# Tuning a minibinder against an IrrE-like protein

An arginine stands out from a loop of the target, an IrrE N-terminal-like domain-containing protein from Bacillota, next to a patch of nonpolar strand residues.

Target sequence: MFKYTLAATLDEMDREGITVAECPLRSMRCLSLQNGRIVGINTARFDSSAEVRTALIHEDGHFASGAFYLPYSPYQLKAQAEYRADKAAVLKHIPYPELAARLRRGDTLADAAEYFCVTEDFLRKAYALYRDMGYSFGAEEKA

Starting minibinder, 90 residues: FDFNENYEPILLDKIILVDGDDVIVVEIHHTREKASGIEFIVVNFAYYHNGELRRALYVGLAADASEEVIEDTVLIGVTALERYIEQLRQ

All structures and binding outcomes here are computational estimates, and none has been measured.

At the start, binder E68 and E71 form salt bridges with that arginine, target R26. The binder helix that carries them continues across the nonpolar patch, while two binder strands reach target L33, N35 and Y72. Each step alters the current lead, the best binder so far.

## Step 1: F40W + Y58H + A80Y

Is F40W + Y58H + A80Y tolerated without loss of affinity?

Result: No, predicted affinity falls sharply. The original residues touch target Y72, N35 and I38, respectively, whereas the variant has no reliable placement. Crowding by the larger rings is possible, but no single substitution can be blamed.

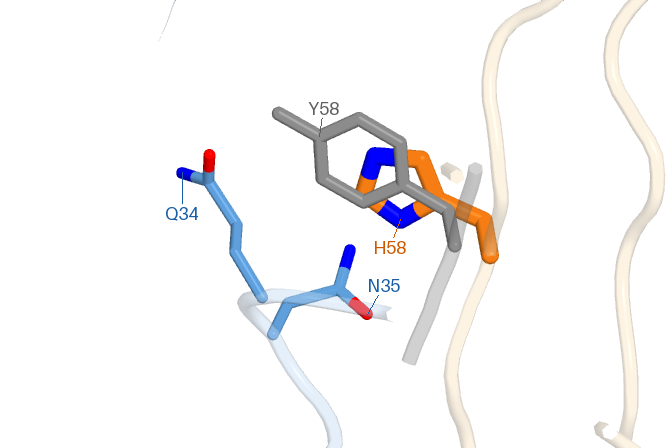
Y58H near target Q34 and N35, with the old side chain gray, the new one orange and target residues blue. The close-ups each come from a single predicted structure, whose polar contacts are dashed; the discussion ignores those that don't recur across predictions.

## Step 2: L57F

What is the net effect of L57F on binding?

Result: A predicted gain, making this the current lead. On a binder strand, leucine contacts target L33 and I38, while phenylalanine meets target G36 and I38. The broad ring may cover this surface better.

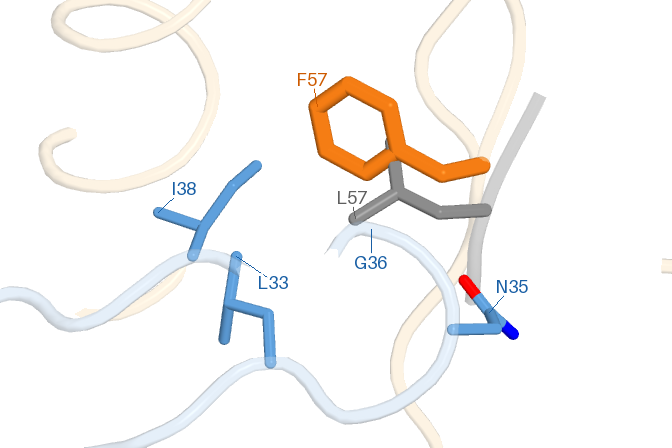
L57F beside target L33, N35, G36 and I38.

## Step 3: G77N

What consequence does G77N have for binding?

Result: Predicted binding becomes much weaker. The binder's helical glycine only grazes target L33, and asparagine yields no dependable complex. There is probably little room for a polar side chain here.

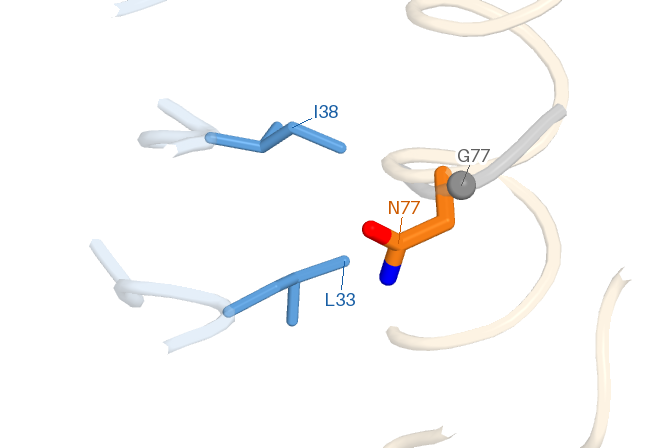
G77N overlaid on the earlier pose, with target L33 and I38.

## Step 4: D72M

Does the binder tolerate D72M?

Result: No, computed affinity drops steeply. From the binder helix, aspartate rests against target L25 and hydrogen-bonds to the R26 and S27 backbone and the S27 side chain. Methionine is ill suited to those bonds, which may explain why its pose is uncertain.

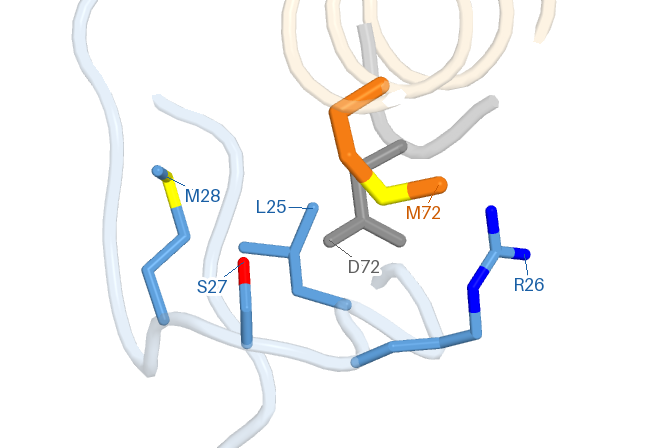
D72M at target L25, R26, S27 and M28.

## Step 5: E71L + I76S + R83K

What is the net effect of E71L + I76S + R83K?

Result: A large predicted loss, with no credible bound arrangement. Beforehand, binder E71 pairs with target R26, binder I76 nestles among target L25, L31, L33 and G40, and binder R83 bonds to the target V20 backbone. Serine seems a poor match for that greasy hollow, though its effect is not isolated.

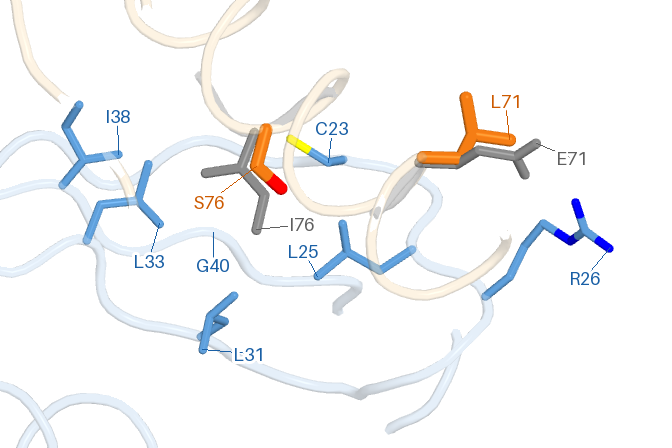
I76S and E71L overlaid on the earlier pose, with target C23, L25, R26, L31, L33, I38 and G40.

## Step 6: L75W

How does L75W affect binding?

Result: Modelled binding weakens greatly. The helix leucine lies against target C23 and P24, and with tryptophan the binder cannot be placed reliably. The indole is probably too bulky for this spot.

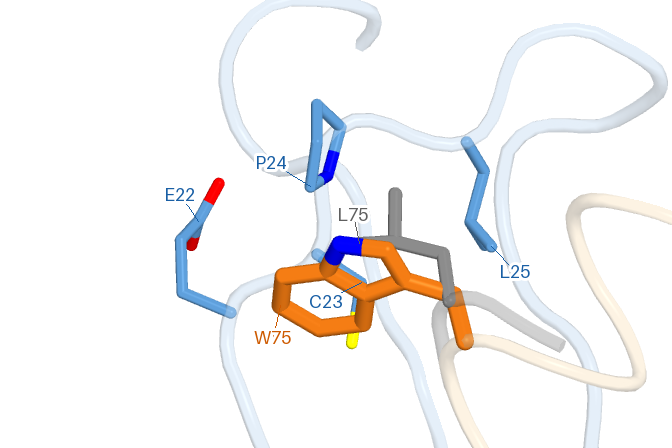
L75W near target E22, C23, P24 and L25.

## Step 7: R55L

Is R55L tolerated without loss of affinity?

Result: No, expected affinity is far lower. The binder's strand arginine donates a hydrogen bond to the target G36 backbone, while the leucine variant finds no convincing pose. Losing the bond, the charge or simply the polarity could be responsible.

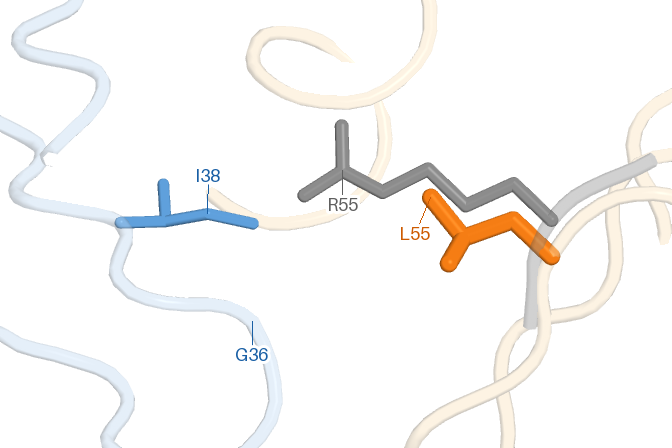
R55L beside target G36 and I38.

## Step 8: G60L + R83M + Q87R

What is the net effect of G60L + R83M + Q87R?

Result: A large predicted gain, and all three substitutions enter the current lead. Binder L60 leans on target P71, which glycine hardly reached. On the helix, M83 trades a hydrogen bond to the target V20 backbone for packing against target T19 and A21. Binder R87 forms a salt bridge with target D14, where glutamine had no lasting contact. Each may help, but their shares are unknown.

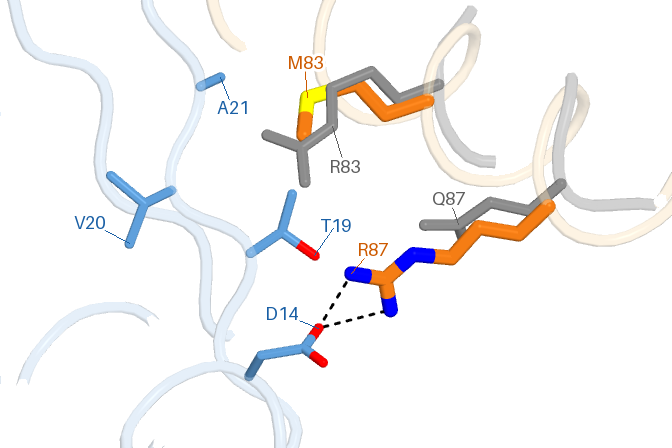
R83M and Q87R with target D14, T19, V20 and A21.

## Step 9: D72G

What consequence does D72G have for binding?

Result: Predicted binding becomes weaker. Glycine loses the aspartate's hydrogen bonds and merely brushes target L25, M28 and L31. Binder E68 picks up bonds to target S27 but gives up its salt bridge to R26, apparently an incomplete compensation.

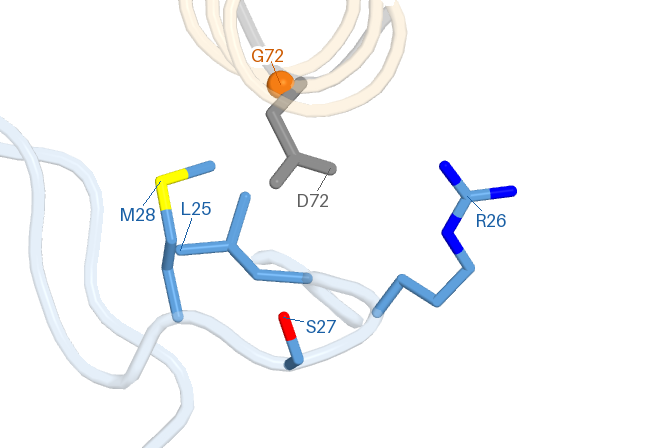
D72G at target L25, R26, S27 and M28.

## Step 10: F57I + E68R + G77S

Does affinity hold up under F57I + E68R + G77S?

Result: No, it is predicted to fall heavily. Isoleucine scarcely reaches target N35, G36 and I38, which the ring covered. Binder R68 replaces a salt bridge with a like charge beside target R26, while S77, like glycine, skims target L33. Both repulsion and lost packing plausibly contribute.

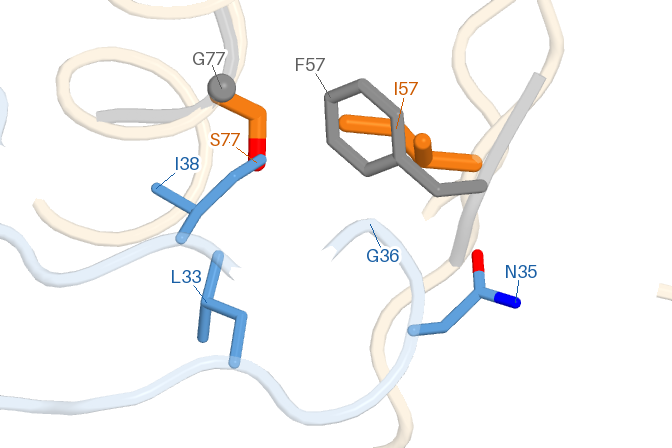
F57I and G77S near target L33, N35, G36 and I38.

## Step 11: V59A

What is the net effect of V59A on binding?

Result: A computed gain, so A59 is carried forward. Alanine largely surrenders valine's contact with target L33, but binder F45, on another strand, now presses against that leucine. Trimming one side chain seems to give another access.

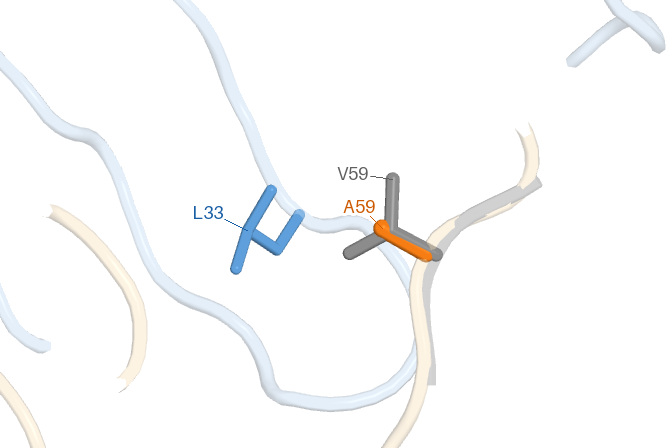
V59A beside target L33.

## Step 12: R55K

How does R55K affect binding?

Result: Predicted binding is about the same, and arginine stays. Lysine loses the bond to target G36 and makes no persistent contact. Alongside R55L, this suggests that charge or polarity matters more than that particular bond.

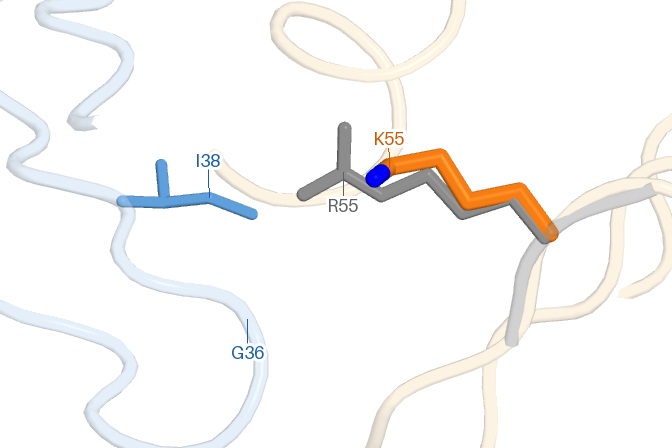
R55K near target G36 and I38.

## Step 13: V69M

Is V69M tolerated without loss of affinity?

Result: Yes, modelled affinity is essentially unchanged, and the current lead keeps valine. Both side chains reach from the binder helix to target M28, so extra nonpolar length appears to add little.

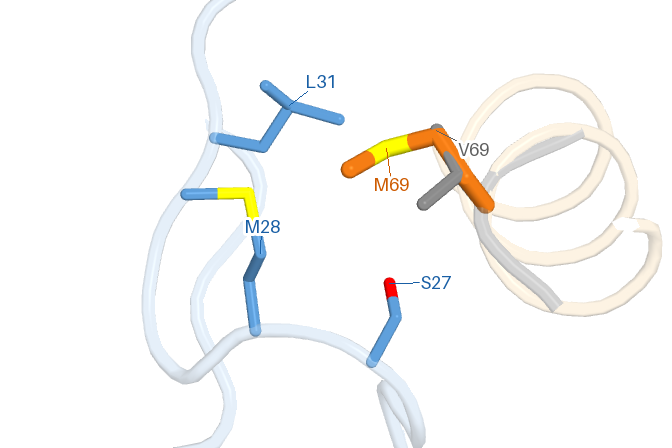
V69M with target S27, M28 and L31.

## Step 14: F40W + E71Y + A80I

What is the net effect of F40W + E71Y + A80I?

Result: A large predicted loss. Binder W40 still touches target Y72, binder Y71 contacts target R26 without the salt bridge, and binder I80 adds target T19 and A21 to its I38 contact. Meanwhile, binder F45, R55 and F57 lose target L33, G36 and N35, respectively. Added bulk may pry the strands away, though the individual effects are unresolved.

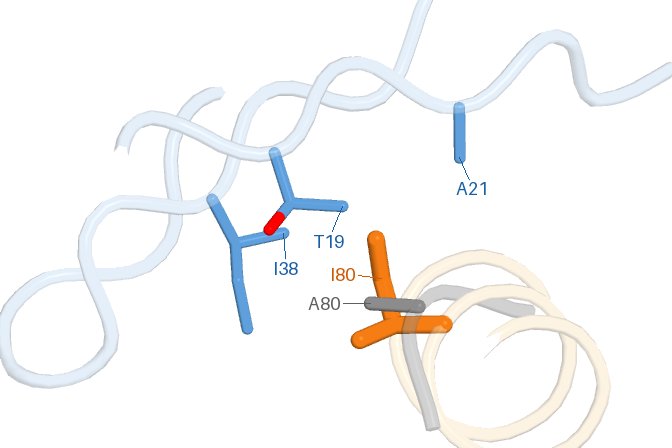
A80I among target T19, A21 and I38.

## Step 15: E68W + V69Q + D72T

What consequence does E68W + V69Q + D72T have for binding?

Result: Binding is expected to weaken. Tryptophan touches target R26 and hydrogen-bonds to S27 but forfeits the salt bridge. Glutamine lets go of target M28, threonine loses the aspartate's loop bonds, and binder F45 leaves target L33. Any of these losses could matter.

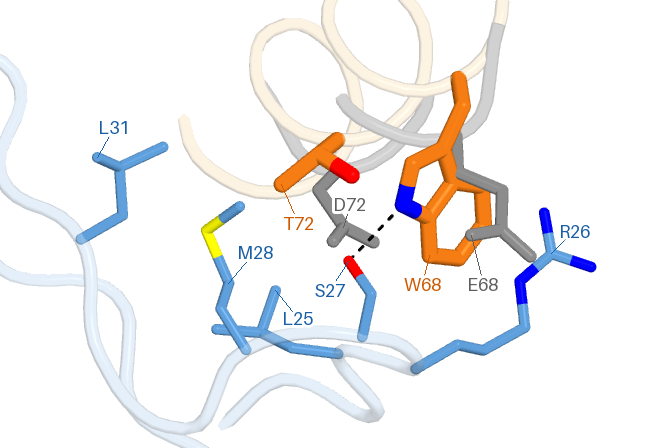
D72T and E68W with target L25, R26, S27, M28 and L31.

## Step 16: I38V

Does the binder tolerate I38V?

Result: Yes, computed affinity is about level, and isoleucine is retained. Either residue on this binder strand contacts target Y72, so the extra methyl group seems dispensable.

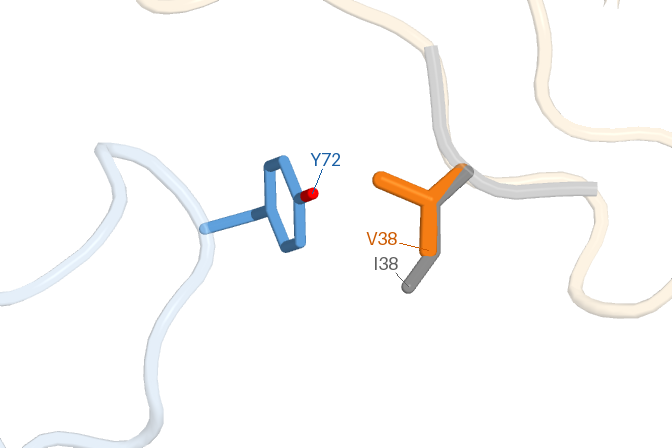
Binder I38V beside target Y72.

## Step 17: V69G

What is the net effect of V69G on binding?

Result: A large predicted loss. Valine sits against target M28, whereas glycine only grazes S27 and M28, and the binder shifts. Its R54, A56 and F57 gain contacts with target G36, L33 and Q34, respectively, but its I38 leaves target Y72, and its R55 and F57 leave target G36. A side chain against M28 may help hold the binder in register.

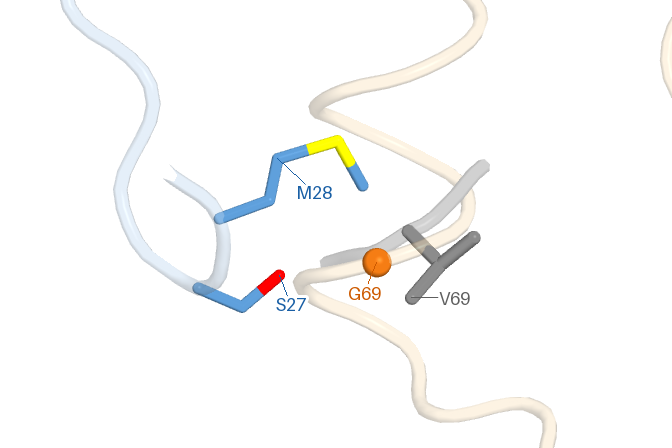
V69G near target S27 and M28.

## Step 18: T79V

How does T79V affect binding?

Result: Predicted binding hardly changes, so threonine remains. Both similarly shaped residues fit against target A21 and C23, suggesting that this helix position depends more on shape than on the hydroxyl.

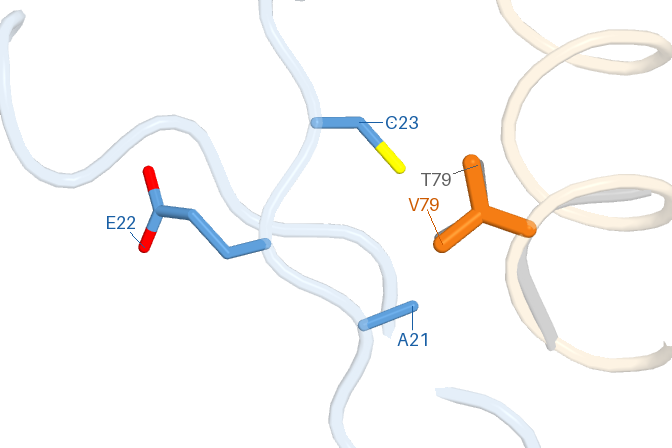
T79V with target A21, E22 and C23.

## The best design

The overall best carries L57F + V59A + G60L + R83M + Q87R. Its interface is modelled with confidence, and it is predicted to bind far better than the start.

Final sequence: FDFNENYEPILLDKIILVDGDDVIVVEIHHTREKASGIEFIVVNFAYYHNGELRRAFYALLAADASEEVIEDTVLIGVTALEMYIERLRQ

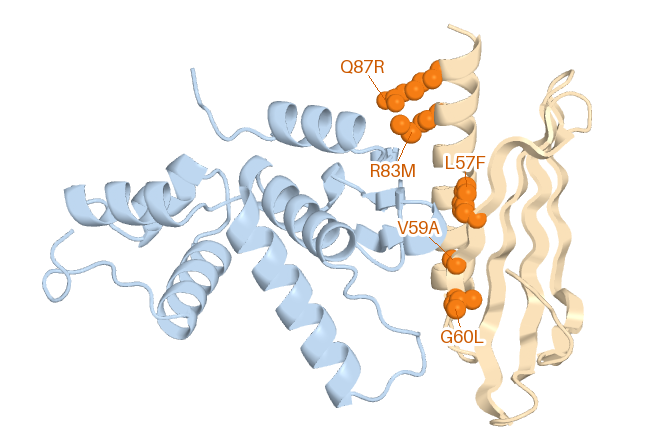
The final complex, with the target pale blue, the binder pale orange and side chains that differ from the start as orange spheres.

## What this target wants

Along the binder helix, the predictions favor acidic residues at 68 and 71 facing target R26, and aspartate at 72 to hydrogen-bond to the same loop. Packing comes from valine or methionine at 69, leucine at 75, isoleucine at 76, and threonine or valine at 79. Binder M83 against target T19 and A21, R87 opposite target D14, and the strand residue L60 on target P71 are favored as a group.

On the binder strands, the predictions prefer phenylalanine at 57, a small residue at 59 so that F45 can reach target L33, and a positive side chain at 55. Binder F40, with isoleucine or valine at 38, covers target Y72.

They disfavor replacing the binder's D72, stripping the side chain from 69, or placing leucine at 55, tryptophan at 75 or asparagine at 77. Positive charge at 68, a small polar residue at 76 and bulk at 80 also look best avoided, although that evidence comes only from combined substitutions.